# Tuning a minibinder against a DUF1801 domain-containing protein

The starting design was an 82-residue minibinder that laid its second helix across strands and loops of its target, a DUF1801 domain-containing protein from an Actinomycetes bacterium.

Target sequence: MTKAEVTAHLKKFDQPQRAALEEVRKTISAALPGCKEVIKYGIPTFMLNGEAVIGLDGFSKHNSVFPYSGSFNSRMKDELATYAKTKGSIHFDRDKPMPKGLLRKIVKERLRQMQEV

Starting design: DKEAEEAAKEVLKKAEEIIEKSPKVSPEEKEFLITLLSILQESGRFEGKGVDPKSGRTFYVQFNKKGEVKFYIYEDEEIKYV

Modelled complex:
Amino acid sequence: MTKAEVTAHLKKFDQPQRAALEEVRKTISAALPGCKEVIKYGIPTFMLNGEAVIGLDGFSKHNSVFPYSGSFNSRMKDELATYAKTKGSIHFDRDKPMPKGLLRKIVKERLRQMQEV
Amino acid sequence: DKEAEEAAKEVLKKAEEIIEKSPKVSPEEKEFLITLLSILQESGRFEGKGVDPKSGRTFYVQFNKKGEVKFYIYEDEEIKYV
């Protein structure tokens, strides 16, 4: 599974949703040097050192970032306060990317969480 | 449809509660399963499996037509329910 497979997966979405997803994808990728992009569990997933860091996908009414953790969202409660969420996902607008600053904080905090023993 | 959305939220909540209360699943495995649940539900899928990267255990998740969820492990050639 490769970066090309993720690109192909995202092509199924119409604009402006596809552009929003691609912008989030580019921001996460830049924040994770050395990551591999794969399709895992049916969704685009950023892998680092054999572990799933963050997933990303689009749906009919929203998009989601998946931190691969049921406890991640509480670590960023204030920053995520205006976003709809489940325990395992953060929802964002179908047609607009999440702000780049927030995405970088999410990636940084997820990496911090993964380094805890 | 709004009725279907509320039913799906209730199924997700019940599934999360089963995982959180299970004595057979480690805290690390609970994190993995919660994520797999969210992926499956948001993707509209009725089943999936995943291998927890640290324990190496394979977990299966299935939803029946009534929205009831089952979690189970295939281990030592046996099916063990979570």

Along that helix, E31 hydrogen-bonded to the target's S69–S71 loop, T35 and I39 met a hydrophobic patch formed by target I43, F66 and Y68, and E42 reached a polar site around target H62 and H91. Binder F32 and L36 leaned on target Y41, while the first helix touched target T86 and K87.

All structures and outcomes here were predicted by computation, not measured. Each round made substitutions in the binder and was compared with the parent sequence, the best design up to that point.

## Round 1: E31Q

Binder E31 hydrogen-bonded to target S69 and S71 and to the backbone of G70 and S71. In terms of predicted binding, E31Q was neither a gain nor a loss, and the parent sequence stayed. Glutamine kept the bonds to the backbone, suggesting that a negative charge was not essential here.

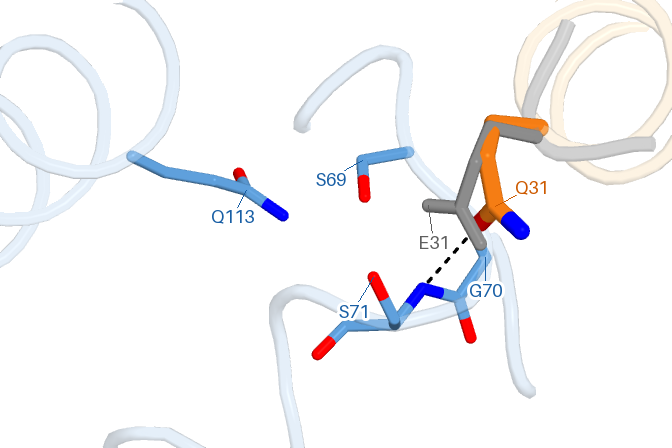
E31Q, with the old side chain in gray, the new one in orange, and target S69, G70, S71 and Q113 in blue. Here and below, any dashes link polar atoms that lie close in one sampled model; the description keeps to bonds found in a majority of the models.

## Round 2: E16M/E20N/I34S

In the first helix, E16 rested on target K87 and E20 grazed it, while I34 in the second lay against target G70 and K87. What E16M/E20N/I34S did was sharply reduce predicted binding. The binder could no longer be placed reliably. Losing isoleucine's nonpolar bulk may have contributed, but the substitutions were not separated.

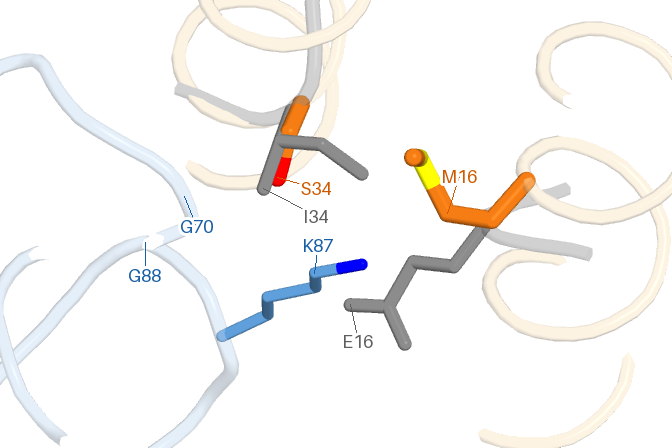
I34S and E16M beside target G70, K87 and G88.

## Round 3: L36F

Binder L36, in the second helix, leaned on target Y41. The prediction was that L36F, if tested, should come out ahead of the parent sequence, and it was carried forward. Phenylalanine also touched Y41, and binder T35 and K54 gained contact with target F66 and E51, respectively. An aromatic ring probably offered the tyrosine a broader surface.

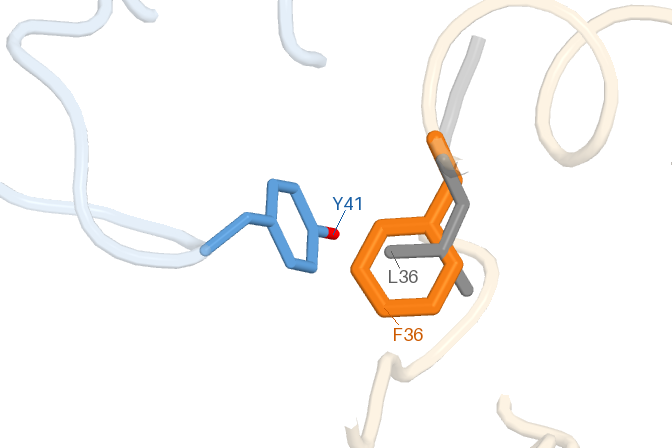
L36F next to target Y41.

## Round 4: E31D

E31D shortened the binder side chain that held the target's S69–S71 loop. The resulting design was predicted to bind as tightly as the parent sequence and was not adopted. Aspartate touched target S69 and kept a hydrogen bond to the G70 backbone, so a sparser network apparently sufficed.

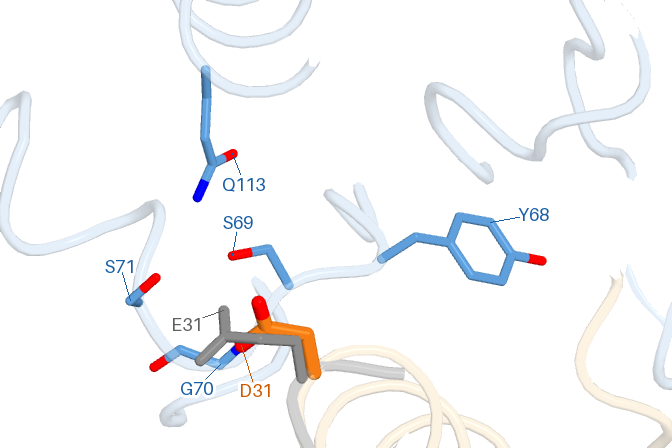
E31D with target Y68, S69, G70, S71 and Q113.

## Round 5: L12N

Binder L12, in the first helix, sat against target T86. The model estimated that L12N diminished binding. Asparagine made no lasting contact with the target. A polar residue in place of leucine may also have disturbed the binder's own helix packing.

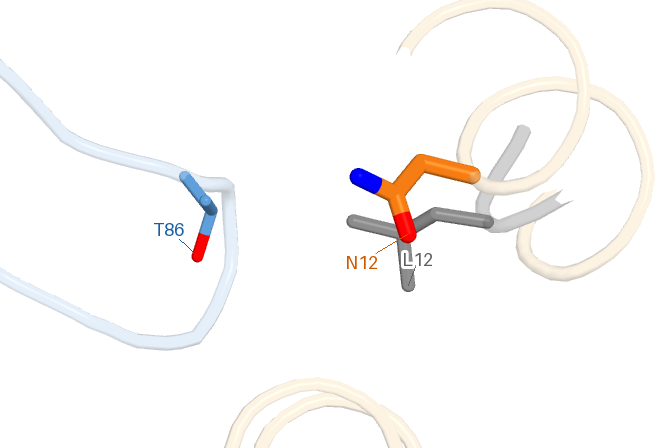
L12N near target T86.

## Round 6: E42I

Binder E42 hydrogen-bonded to target H62, S64, S89 and H91 and lay against F59 and F66. With E42I swapped in, the design ended up a far weaker binder in the prediction. No dependable bound arrangement emerged, probably because isoleucine's side chain cannot form any of those hydrogen bonds.

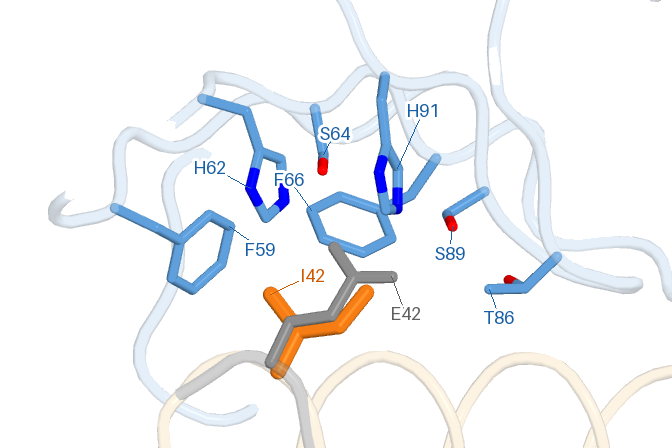
E42I among target F59, H62, S64, F66, S89 and H91.

## Round 7: E16Y/E42N/R45I

Binder E16 touched target K87, E42 filled the polar site, and the loop residue R45 bonded to the backbone of target Y41. In terms of predicted binding, E16Y/E42N/R45I was a large step backward. The binder's placement was again uncertain. Given round 6, the shorter, uncharged N42 was a likely contributor, though it was not tested alone.

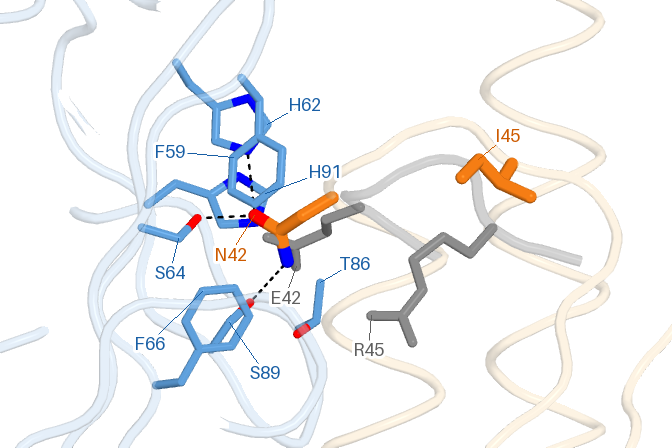
E42N and R45I with target F59, H62, S64, F66, S89 and H91.

## Round 8: V51E

Binder V51, in the first strand, made a backbone hydrogen bond to target Y41. What V51E did was boost predicted binding, and it joined the parent sequence. The backbone bond remained, while binder K54 lost a salt bridge to the target's own E51. These contacts did not explain the gain.

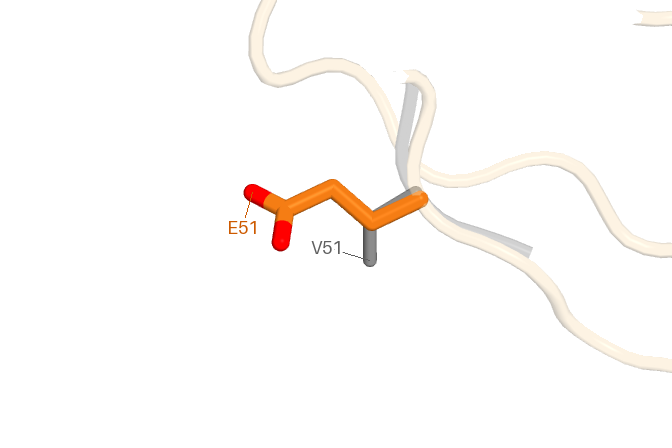
V51E, with no target residue close enough to be drawn.

## Round 9: D1Q/R45N/K54E

Among the binder's loop residues, D1 brushed target K61, R45 bonded to the target Y41 backbone, and K54 rested on target E51. If tested, D1Q/R45N/K54E would be expected to fall far behind the parent sequence. Q1 stayed marginal, N45 lost its hold, and E54 put a negative charge near target E51. Repulsion and the missing hydrogen bond could both have mattered.

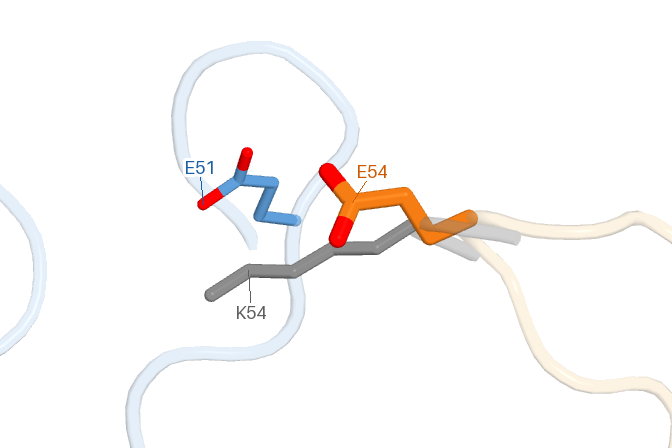
Binder K54E beside target E51.

## Round 10: E16G

E16G removed the first-helix side chain that lay against target K87. The resulting design was modelled as a looser binder than the parent sequence. Glycine made no stable target contact, and its flexibility may also have weakened the helix.

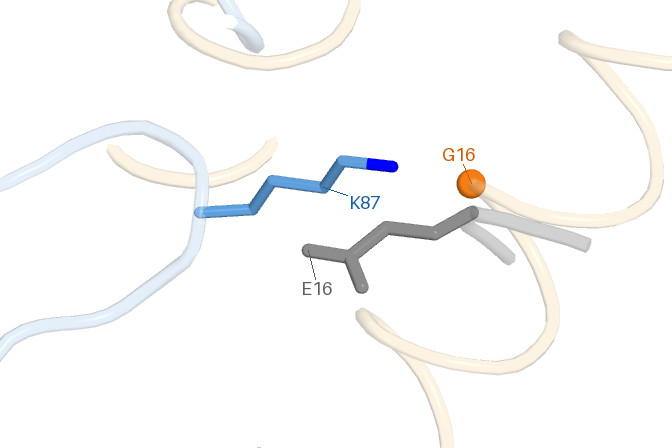
E16G near target K87.

## Round 11: E16M/I39Y/R45E

Binder I39 nestled against target I43, F66 and Y68, while E16 met target K87 and R45 the Y41 backbone. The model estimated that E16M/I39Y/R45E greatly diminished binding. Y39 gained hydrogen bonds to target D57 and the G42 backbone but left Y68. M16 only grazed K87, and E45 disengaged. The bulky tyrosine may have shifted the helix, although its share of the loss is unknown.

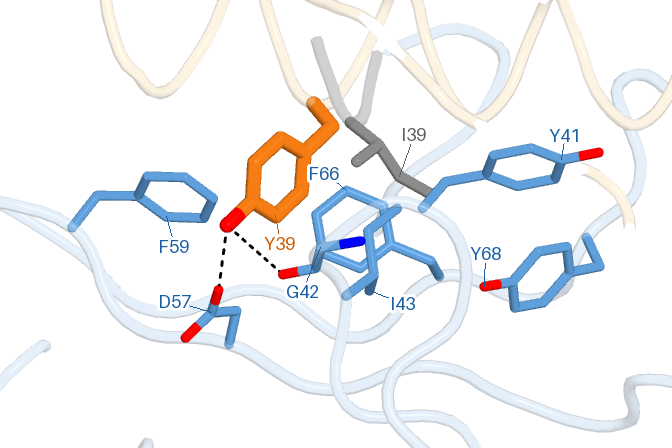
I39Y among target G42, I43, D57, F59, F66 and Y68.

## Round 12: E31D/S38D/Q41D

In the second helix, E31 held the target's S69–S71 loop, S38 bonded to target T86 and touched F66 and G88, and Q41 had no regular partner. With E31D/S38D/Q41D swapped in, the design ended up a stronger predicted binder and became the parent sequence.

D31 kept the loop's hydrogen bonds, D38 bonded to both T86 and the G88 backbone, and D41 stayed free. Binder T35 also gained a bond to that backbone and E16 a salt bridge with target K87, although L12 left T86. The added negative charge may have suited the region around K87, but no single substitution could be credited.

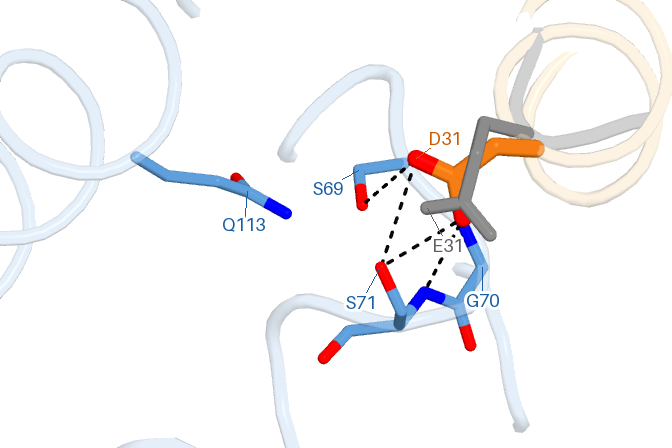
E31D beside target S69, G70, S71 and Q113.

## Round 13: T58I

Binder T58, in the second strand, had no sustained contact with the target. In terms of predicted binding, T58I was a step backward. Isoleucine made no such contact either, and binder P53 came away from target E51. The effect was probably indirect, perhaps through the neighboring binder loop.

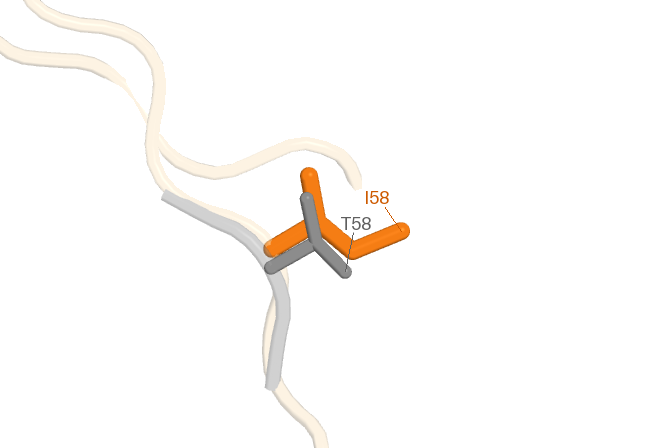
T58I, with no target residue near enough to show.

## Round 14: D31A/F32S/D38H

Binder D31 gripped the target's S69–S71 loop, F32 lay on target Y41 and Y68, and D38 bonded to target T86 and G88. What D31A/F32S/D38H did was cut predicted binding steeply. A31 and S32 only skimmed the target, H38 kept the T86 bond but not the one to G88, and binder T35 lost its bonds to the target backbone at Y68 and S69. Together, these losses likely loosened this stretch of helix.

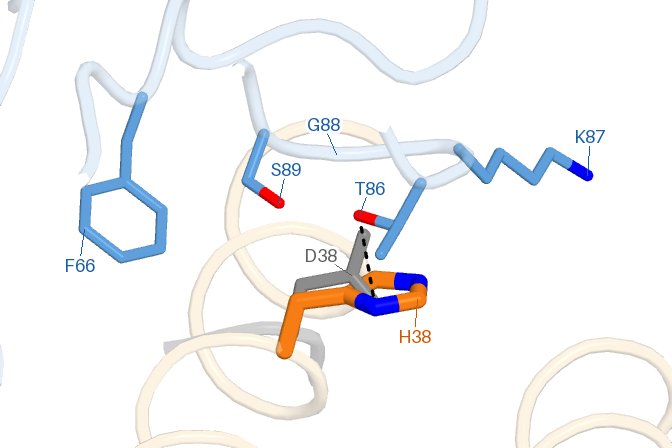
D38H with target F66, T86, K87, G88 and S89.

## Round 15: T58I/F71L/K80R

T58, F71 and K80 lay in the binder's strands, none in steady contact with the target. If tested, T58I/F71L/K80R would be expected to trail the parent sequence. The new residues also stayed clear, and binder T35 no longer pressed against target G88. T58I had been unfavorable alone and might have accounted for the decline.

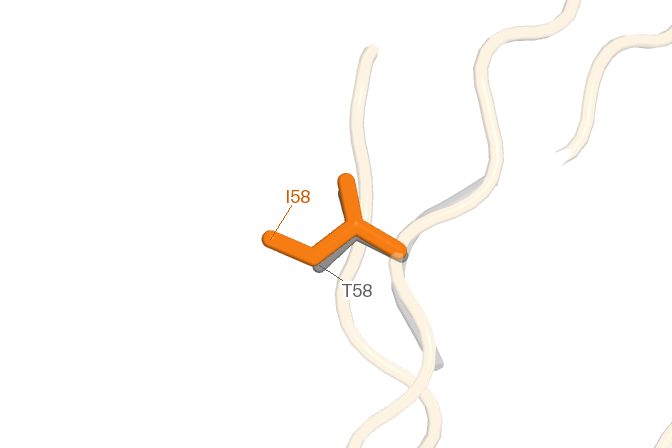
The T58I site, with no target residue within drawing range.

## Round 16: I39M

I39M replaced the binder residue seated on target I43, F66 and Y68. The resulting design was predicted to bind far more loosely than the parent sequence. Methionine touched the same residues, but binder T35 lost its bond to the Y68 backbone and P53 left target E51. The patch seemed to prefer isoleucine's compact, branched shape to a longer, flexible chain.

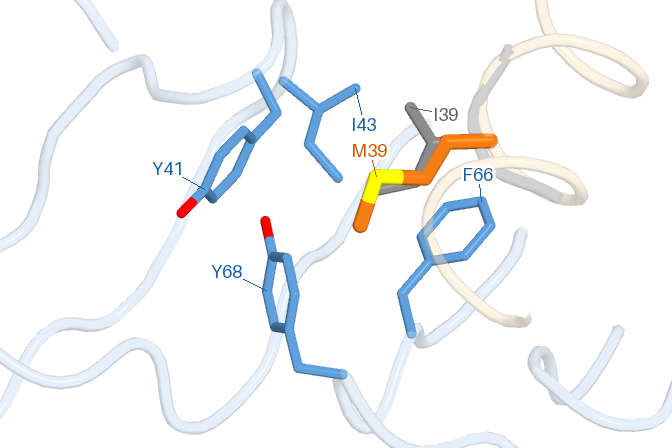
I39M against target Y41, I43, F66 and Y68.

## Round 17: D31E/T35S/F36L

Binder T35 fitted against target F66, Y68 and G88 and bonded to the nearby backbone, while D31 held the target's S69–S71 loop and F36 met target Y41. The model estimated that D31E/T35S/F36L severely diminished binding. E31 and L36 kept similar partners, but S35 retained only contact with Y68. Losing threonine's methyl group and undoing the favorable L36F plausibly both contributed.

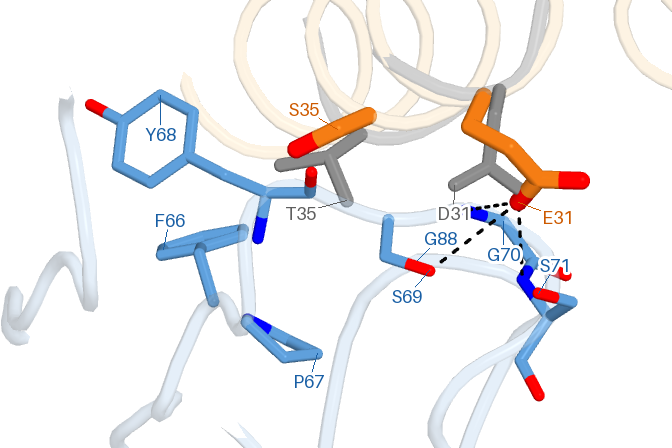
D31E and T35S with target F66, Y68, S69, G70, S71 and G88.

## Round 18: E42D/R45M/K54R

Binder E42 occupied the polar site, R45 bonded to the target Y41 backbone, and K54 lightly touched target E51 and M114. With E42D/R45M/K54R swapped in, the design ended up a much weaker predicted binder. D42 hydrogen-bonded only to target S64, and M45 lost contact. R54 gained a salt bridge to target E51 and a bond to the M114 backbone, apparently too little to offset those losses.

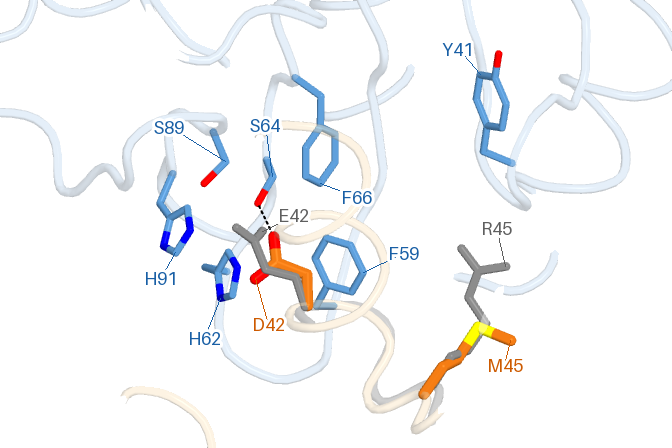
E42D and R45M with target Y41, F59, H62, S64, F66, S89 and H91.

## Round 19: D38V

Binder D38 hydrogen-bonded to target T86 and the G88 backbone. In terms of predicted binding, D38V was a major step backward. Valine rested on target F66 and G88 without those bonds, and binder T35 lost its own to the Y68 and G88 backbone. A polar group here probably helped seat the neighboring helical turn as well.

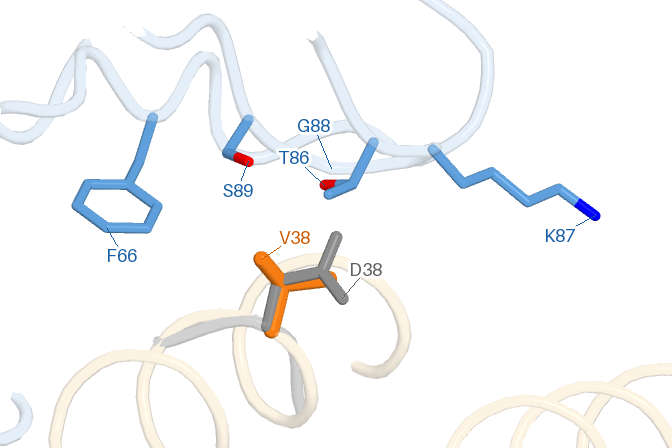
D38V beside target F66, T86, K87, G88 and S89.

## The resulting design and what the target favors

The best design came from round 12 and carried E31D/L36F/S38D/Q41D/V51E. It was predicted to bind far better than the starting design, with a confidently modelled interface.

Final sequence: DKEAEEAAKEVLKKAEEIIEKSPKVSPEEKDFLITFLDILDESGRFEGKGEDPKSGRTFYVQFNKKGEVKFYIYEDEEIKYV

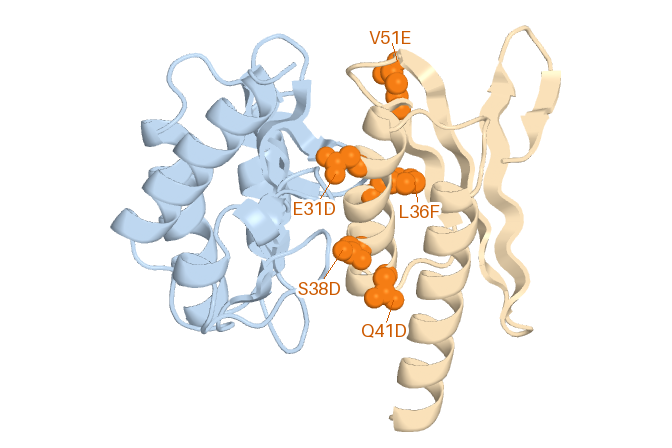
The final complex, with the target in pale blue, the binder in pale orange and side chains that differ from the start as orange spheres.

The predictions favored an interface carried by the binder's second helix. They preferred glutamate at position 42, long enough to reach target H62, S64, S89 and H91, and isoleucine at 39 on the hydrophobic patch. Phenylalanine at 36 suited target Y41, and a hydrogen-bonding residue such as aspartate at 38 suited target T86 and G88. Position 31 accepted glutamate, glutamine or aspartate. Binder F32, I34, T35 and R45 also appeared worth keeping, although they were changed only in combination.

Outside that helix, the predictions favored binder L12, E16, T58 and E51, the last two for reasons the contacts left unclear. They argued against nonpolar replacements at 38 or 42 and longer side chains at 39. Less directly, they also disfavored shortening residue 42 or placing an acid at 54, near target E51.